The starting design was a 116-residue nanobody (VHH) modelled against a largely helical patch on its target, an SCP2 domain-containing protein from the Asgard group.

Target sequence: MTHDLLELMRERLAIGLEREATIDAIEGWERTAQLTLKEGPVYHFIVKDNTITLHEGPLDDADMRIQSDEETIRKLFLEEMSATAALFKRKLKVKGSTSDLMKLRHIF

Starting design: EVQLVESGGGLVQPGRSLTLSCAASGFTSIIEYMGWYRQAPGKQRELVAAIRGSSIEYADSVKGRFTISRDNAKNSIYLQMNSLRPEDTALYYCAAPLSPVFVLYWGQGTQVTVSS

The predicted pose of the binder on its target:
């Protein structure tokens, strides 16, 4: 019944990567993001070679750091909650350079 | 440069009123989502009231006593605090998220102290 979060994120990333606009936006971009969930799991995203891949485990020198909880991340990927709402309610915290953070929308 | 500046805090007796203001500057467009948080000594920061478009939300502890309002022409929000109680004593913060930058902006806070 409950969809696995890792599987959901990978499915939604794959859908987004079929869009030409997404591929154009990440062309030549090499960056990493760590996602730490309140419940404990840690993941990281690698943007490289015109794609985004999702991996389990921490990445110490990630360019961006994302903190949230499983429910919020699920809602963001399902487009059931906006990033602005998640930020205001303090259910999503993100750190990184301004330019990097502007491209995060392609992950969410 | 984005800034949020709170004002209107002070020392008041229980049962009295205060109005807080938060002016936003450095924005090029209307901020759709803004609100107030507060933090009492030794406690976590908690939501007090928020405006998102035409929707308004209040913490249960302040419903009926506090009223949030917005003046879009001035990029400002206000918090009318009536029937103040000692437990309302806190540092009050204005907050607004910005997308696509994914940053929650905070003011420096304005102190409200309610005591005899």
């Amino acid at each position: 019944m409950t969809h696995d979060l890792l599987e959901l994120m990978r499915e939604r990333l794959a859908i987004g990567l079929e869009r030409e606009a997404t591929i154009d936006a990440i062309e030549g971009w090499e960056r990493t993001a760590q996602l730490t969930l309140k419940e404990g799991p840690v993941y990281h995203f690698i943007v490289k070679d015109n794609t985004i891949t999702l991996h389990e485990g921490p990445l110490d020198d990630a360019d961006m750091r994302i903190q949230s909880d499983e429910e919020t991340i699920r809602k963001l990927f399902l487009e059931e909650m906006s990033a602005t709402a998640a930020l205001f309610k303090r259910k999503l915290k993100v750190k990184g350079s301004t330019s990097d953070l502007m491209k995060l929308r392609h992950i969410f | 440069e984005v800034q949020l500046v709170e004002s209107g805090g002070g020392l008041v007796q229980p049962g009295r009123s205060l109005t807080l203001s938060c002016a936003a500057s450095g924005f090029t467009s209307i901020i759709e989502y803004m609100g107030w948080y507060r933090q009492a000594p030794g406690k976590q920061r908690e939501l007090v009231a928020a405006i998102r478009g035409s929707s308004i939300e209040y913490a249960d502890s302040v419903k009926g006593r506090f009223t949030i309002s917005r003046d879009n022409a001035k990029n400002s929000i206000y918090l009318q605090m009536n029937s103040l109680r000692p437990e309302d004593t806190a540092l009050y913060y204005c907050a607004a998220p910005l997308s696509p930058v994914f940053v929650l902006y905070w003011g420096q806070g304005t102190q409200v102290t309610v005591s005899s």

All structures and outcomes here were computed predictions, and none was confirmed by experiment. Residues are numbered sequentially along each chain, without an antibody numbering scheme.

The binder gathered Tyr33 from CDR1, Ala50 from CDR2, Pro97 and Leu104 from CDR3, and framework residues Tyr37 and Leu47 around target Phe88. Nearby, its Glu57 formed a salt bridge with target Lys89, while its Tyr37, Arg45 and Trp106 met target Arg90. In CDR3, Val101 rested on target Thr98 and Phe102 lay against a mostly nonpolar patch. Each design below added one mutation to the incumbent, the best design up to that point, and was compared with it.

## Design 1: Y33Q

With Y33Q in CDR1, the design ranked far lower than the start. Binder Tyr33 had lain against target Thr84, Ala85 and Phe88, and the glutamine variant could not be placed with confidence. A flexible, polar amide probably made a poor substitute for the broad face of the ring.

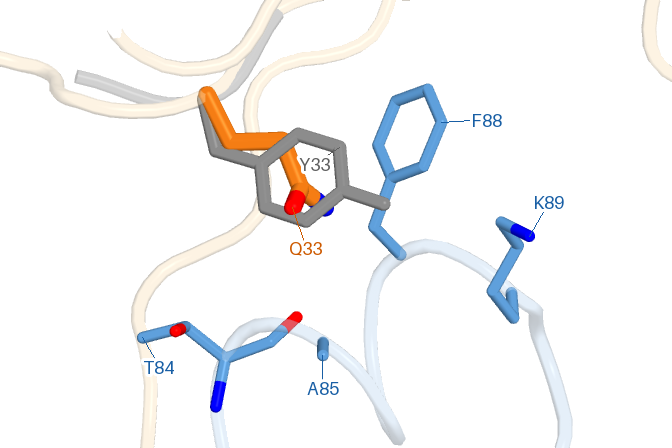
Y33Q laid onto the earlier pose, with the old side chain gray, the new one orange, and target Thr84, Ala85, Phe88 and Lys89 blue. Throughout, dashed lines are the polar contacts of just the one model drawn; the text follows the consensus of the predictions, so the two can differ.

## Design 2: L104F

The CDR3 mutation L104F also ranked far lower. The binder's leucine had touched target Phe88, but phenylalanine left the pose uncertain. Both side chains are hydrophobic, which suggested a problem of size or shape.

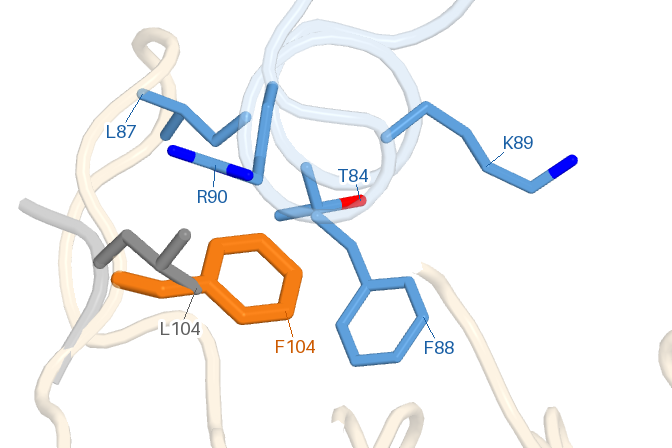
L104F overlaid on the earlier pose, near target Leu87, Phe88 and Arg90.

## Design 3: V103I

V103I, in CDR3, left the ranking about the same and was not kept. Valine and isoleucine alike only grazed target Leu87 and Leu101, so the added carbon apparently found little to pack against.

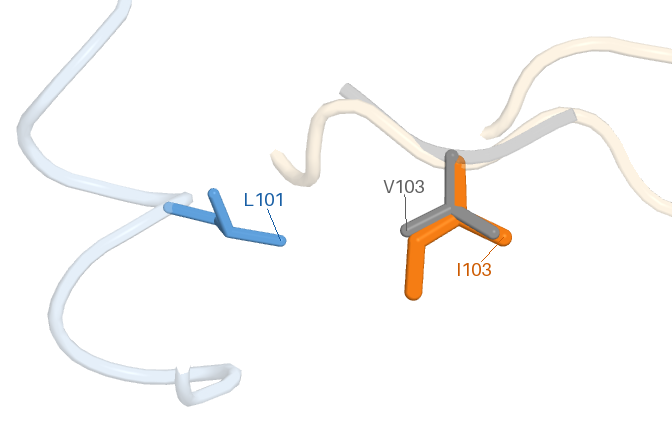
V103I beside target Leu101.

## Design 4: L104Y

L104Y ranked far lower than the incumbent. With tyrosine replacing the leucine that had met target Phe88, no reliable pose emerged. Two aromatic replacements had now fared alike, pointing to a space better suited to a smaller aliphatic side chain.

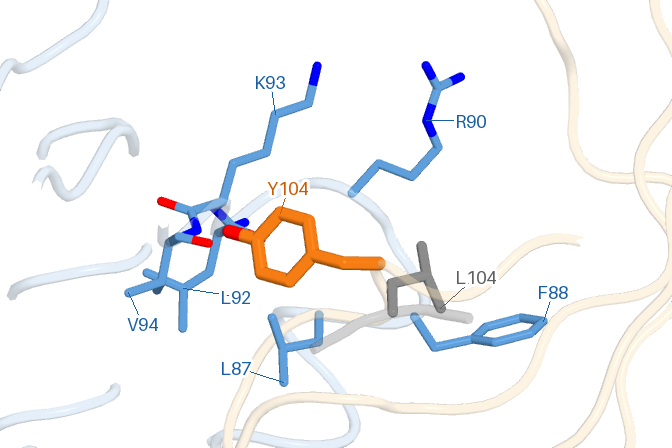
L104Y on the earlier pose, with target Leu87, Phe88, Arg90 and Leu92.

## Design 5: E57Y

The design carrying E57Y in CDR2 ranked far lower. Binder Glu57 had paired with the positive charge of target Lys89, which neutral tyrosine could not do. Loss of that salt bridge was a plausible cause, although the new pose was too uncertain to inspect.

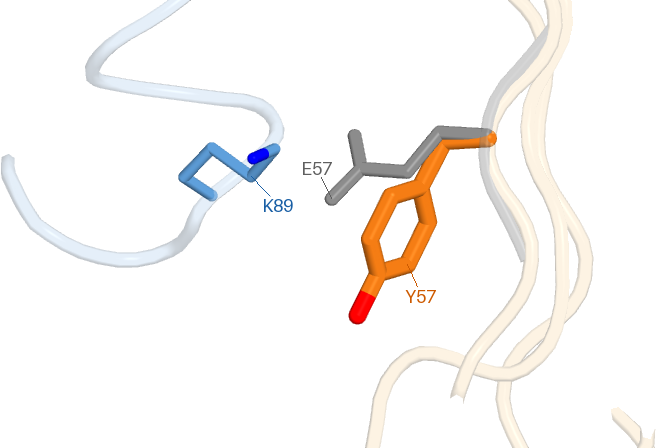
E57Y superimposed on the earlier pose, next to target Lys89.

## Design 6: G35I

G35I, at the end of CDR1, sent the design far lower in the ranking. Binder Gly35 had only brushed target Phe88, yet the isoleucine variant had no dependable placement. By lacking a side chain, glycine may have left room for the target's ring.

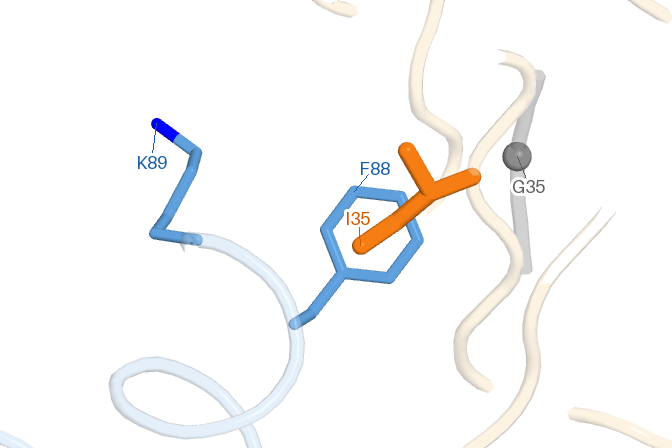
G35I on the earlier pose, beside target Phe88 and Lys89.

## Design 7: F102N

F102N in CDR3 ranked lower. The binder's phenylalanine had contacted target Ala83, Leu92, Val94, Leu104 and Arg105, whereas asparagine packed only against target Leu87. Binder Pro100 picked up a contact with target Met102, but this apparently did not compensate for putting a small polar group on a mostly hydrophobic surface.

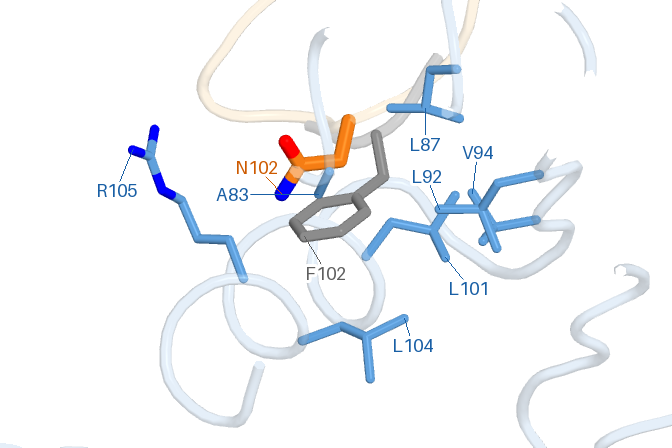
F102N among target Ala83, Leu87, Leu92, Val94, Leu104 and Arg105.

## Design 8: P97Y

A far lower rank followed P97Y in CDR3. Binder Pro97 had nestled against target Thr84, Leu87 and Phe88, and with tyrosine the complex could not be modelled confidently. The large ring was probably too much for a site that had held compact proline.

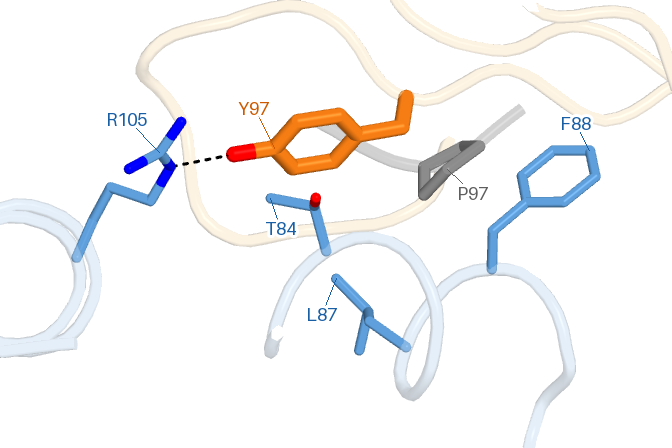
P97Y with target Thr84, Leu87, Phe88 and Arg105.

## Design 9: G35R

G35R ranked far lower than the incumbent. Where glycine had lightly touched target Phe88, arginine brought a long, charged side chain and gave no trustworthy pose. Since nonpolar isoleucine had done likewise, crowding seemed a better explanation than charge alone.

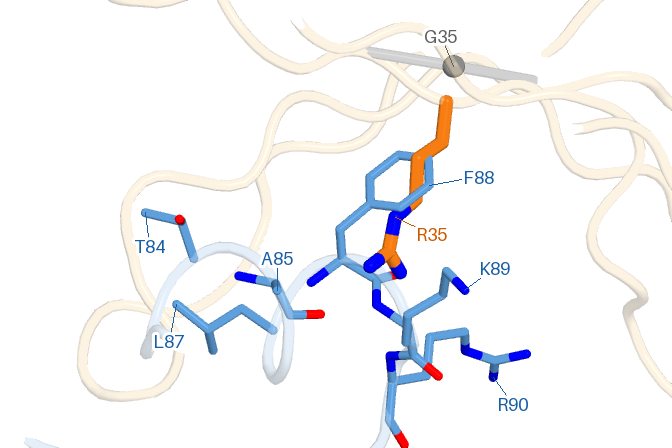
G35R laid onto the earlier pose, near target Thr84, Phe88, Lys89 and Arg90.

## Design 10: M34E

The CDR1 mutation M34E ranked about level with the start, which remained the incumbent. Both methionine and glutamate made only marginal contact with target Phe88. This side chain usually points into a nanobody's core, so a charge here could carry a folding cost that an interface comparison would miss.

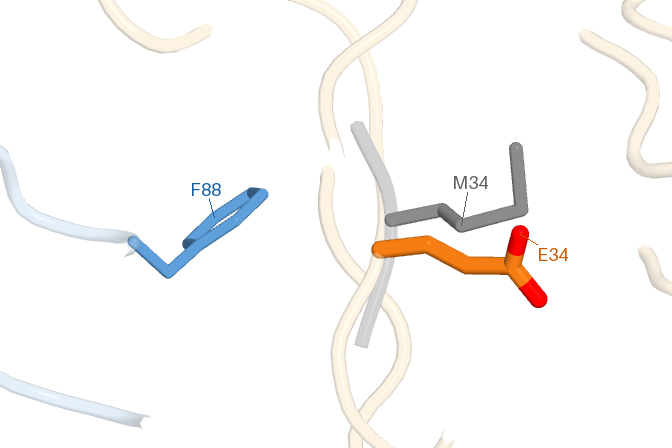
M34E near target Phe88.

## Design 11: F102L

F102L ranked higher and became the incumbent. The binder's new leucine retained contact with target Leu104 and Arg105, and traded target Ala83, Leu92 and Val94 for Leu87 and Phe108. Binder Pro100 also came to rest on target Met102. Unlike asparagine, leucine kept the position hydrophobic, and its branched shape may have fitted between the helices more easily than a flat ring.

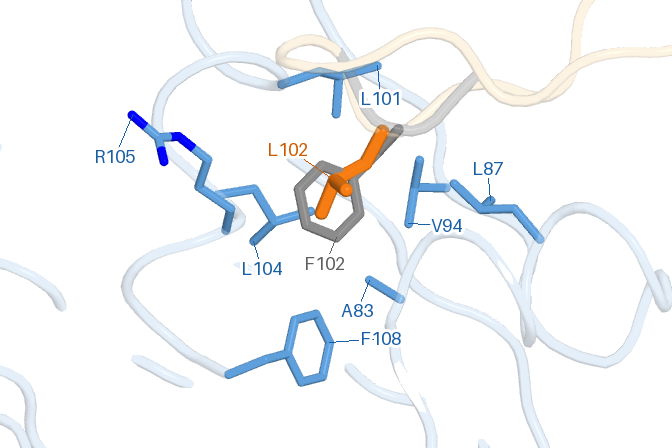
F102L among target Ala83, Leu87, Val94, Leu104, Arg105 and Phe108.

## Design 12: P97V

Added on top of F102L, P97V ranked higher and was carried forward. Valine met the same target residues as proline: Thr84, Leu87 and Phe88. Elsewhere, binder Glu32 gained packing and a hydrogen bond with target Thr84, and binder Ala95 reached target Phe88. Binder Arg52 lost its hydrogen bond to target Ser82, and binder Leu102 eased away from target Leu87. Valine, much smaller than tyrosine and free of proline's backbone constraint, may have let the loops settle more favorably.

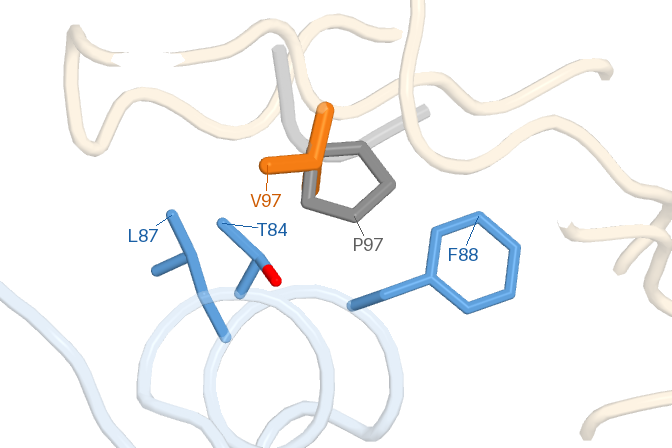
P97V against target Thr84, Leu87 and Phe88.

## Design 13: L102Y

With L102Y, the design ranked lower. In the incumbent, binder Leu102 lay against target Ala83, Leu104 and Arg105 and shared a backbone hydrogen bond with target Leu101. Tyrosine kept that packing and added target Leu87, but lost the hydrogen bond. Binder Val101 gained contact with target Thr98, while binder Leu104 lost target Leu87. The bulkier ring may have shifted the loop, consistent with leucine's earlier advantage over phenylalanine.

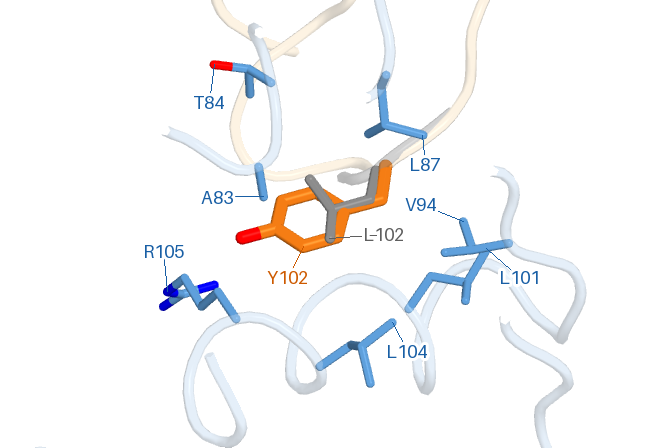
L102Y with target Ala83, Leu87, Leu101, Leu104 and Arg105.

## Design 14: R52K

R52K in CDR2 made no appreciable difference to the rank and was set aside. By now binder Arg52 only skimmed target Ser82 and Thr84, and lysine skimmed Ser82 alone. The mutation preserved the charge and seemingly had little to disturb.

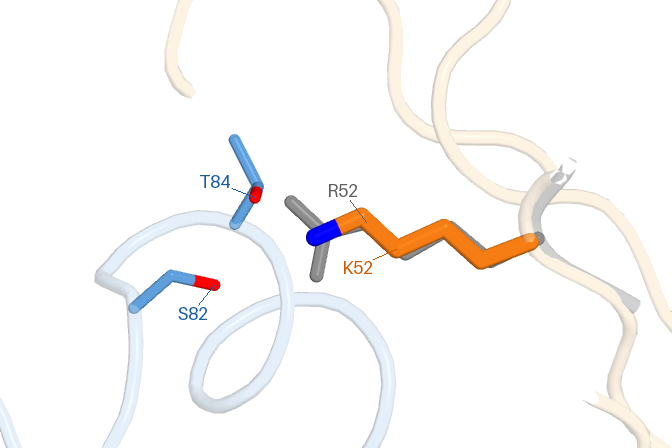
R52K near target Ser82 and Thr84.

## Design 15: L102E

L102E ranked far lower. Leucine's packing and backbone hydrogen bond gave way to glancing contacts with target Ala83, Thr84, Leu87, Val94, Leu101 and Arg105, and binder Leu104 again lost target Leu87. Burying a carboxylate among nonpolar groups is costly, which probably outweighed any attraction to the nearby arginine.

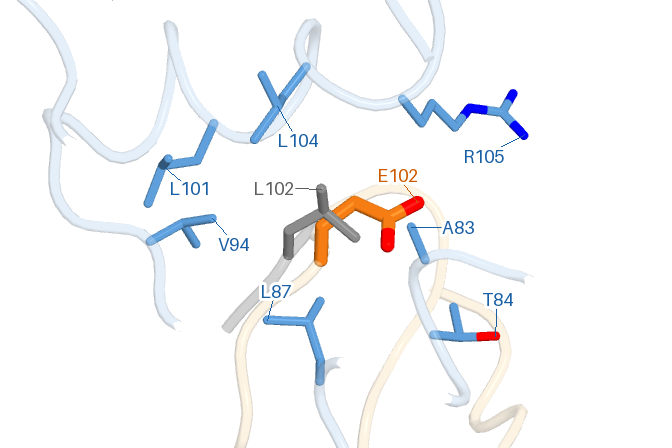
L102E among target Ala83, Thr84, Leu87, Val94, Leu101 and Arg105.

## Design 16: E32H

The rank was essentially unchanged by E32H in CDR1, so the binder kept Glu32. Glutamate had packed against target Thr84 and hydrogen-bonded to it, while histidine found no consistent partner. Binder Tyr33 also lost that threonine. However, binder Arg52 regained its hydrogen bond to target Ser82 and binder Pro100 packed against target Arg105, perhaps offsetting the losses.

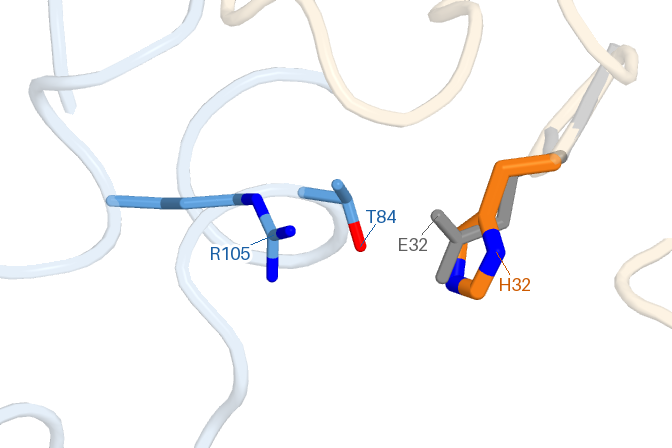
E32H with target Thr84 and Arg105.

## Design 17: A96V

A96V, near the base of CDR3, ranked far lower. Alanine had scarcely touched target Phe88, and the valine variant could not be positioned reliably, so the contacts did not explain the size of the drop. A branched side chain may have distorted the base of the loop.

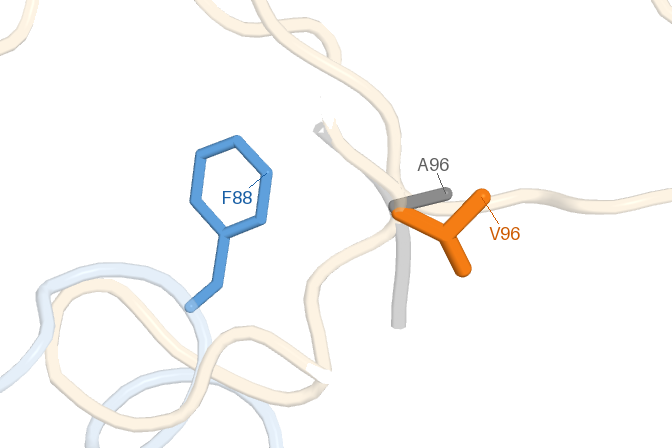
A96V overlaid on the earlier pose, beside target Phe88.

## Design 18: P100T

The CDR3 mutation P100T ranked higher and joined F102L and P97V in the incumbent. The backbone of binder Pro100 had hydrogen-bonded to target Arg105, whereas threonine only brushed target Met102 and Arg105. The backbone of binder Ser99 now bonded to that arginine, binder Leu102 regained target Leu87, and binder Val103 packed against target Leu101. The benefit therefore seemed to come through the neighbors, possibly because removing proline let the loop adjust.

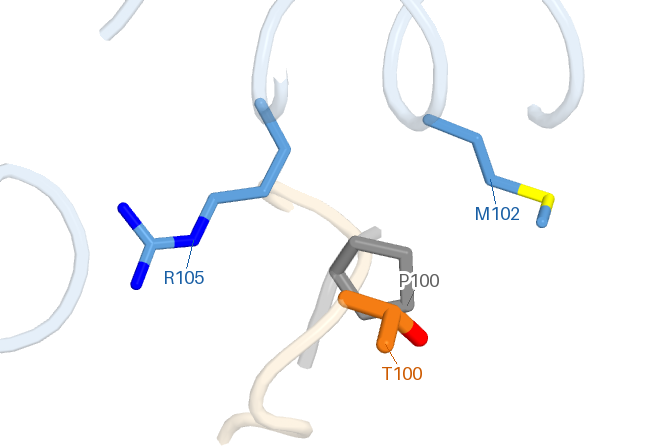
P100T beside target Met102 and Arg105.

## Design 19: G35Y

G35Y ranked far lower than the new incumbent. Glycine's faint contact with target Phe88 gave way to an uncertain pose. Aliphatic, charged and aromatic replacements had all behaved this way, supporting the inference that the target's ring needed the space.

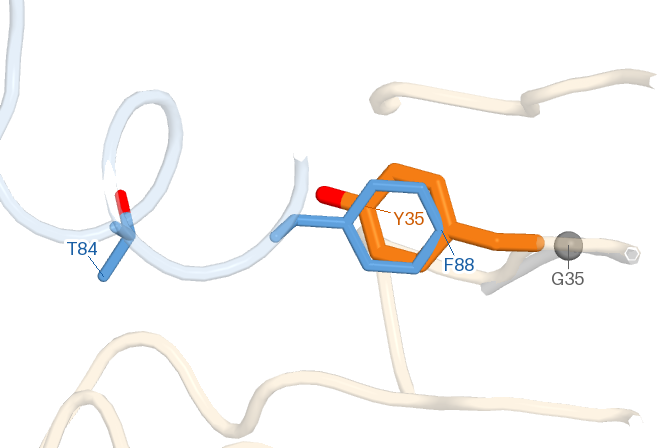
G35Y on the earlier pose, with target Thr84 and Phe88.

## The best design and the target's preferences

Design 18, carrying P97V, P100T and F102L, was the best overall. It ranked far higher than the start, and its interface was predicted with confidence.

Final design: EVQLVESGGGLVQPGRSLTLSCAASGFTSIIEYMGWYRQAPGKQRELVAAIRGSSIEYADSVKGRFTISRDNAKNSIYLQMNSLRPEDTALYYCAAVLSTVLVLYWGQGTQVTVSS

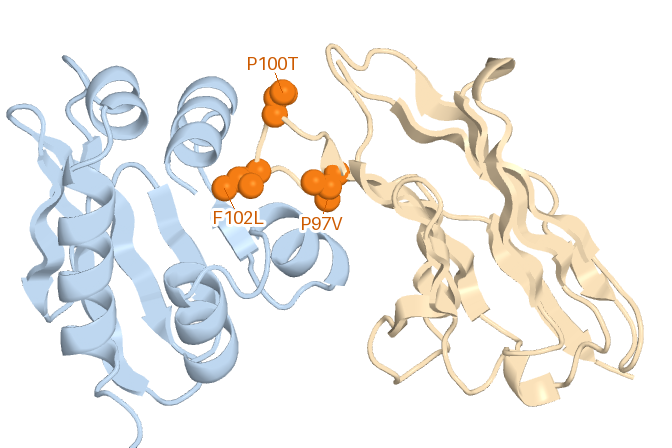
The whole final complex, with the target pale blue, the binder pale orange, and the side chains changed by P97V, P100T and F102L as orange spheres.

The predictions favored a binder that enclosed target Phe88 without crowding it. That meant an aromatic tyrosine at binder position 33, glycine at 35, small alanine at 96, compact valine at 97 and leucine at 104. Binder Tyr37, Leu47, Ala50 and Ala95 completed the enclosure, and its Arg45 and Trp106 met target Arg90, though none of these was varied. Glutamate at binder position 57, opposite target Lys89, was strongly preferred to tyrosine.

For the patch formed by target Ala83, Leu87, Leu104 and Arg105, the predictions favored a medium-sized aliphatic side chain, leucine, at binder position 102, with threonine over proline at 100. The single mutations tried at binder positions 32, 34, 52 and 103 mattered little. The predictions argued against added bulk at binder positions 35 and 96, aromatic rings at 97, 102 and 104, polar or acidic side chains at 102, and giving up Tyr33 or Glu57.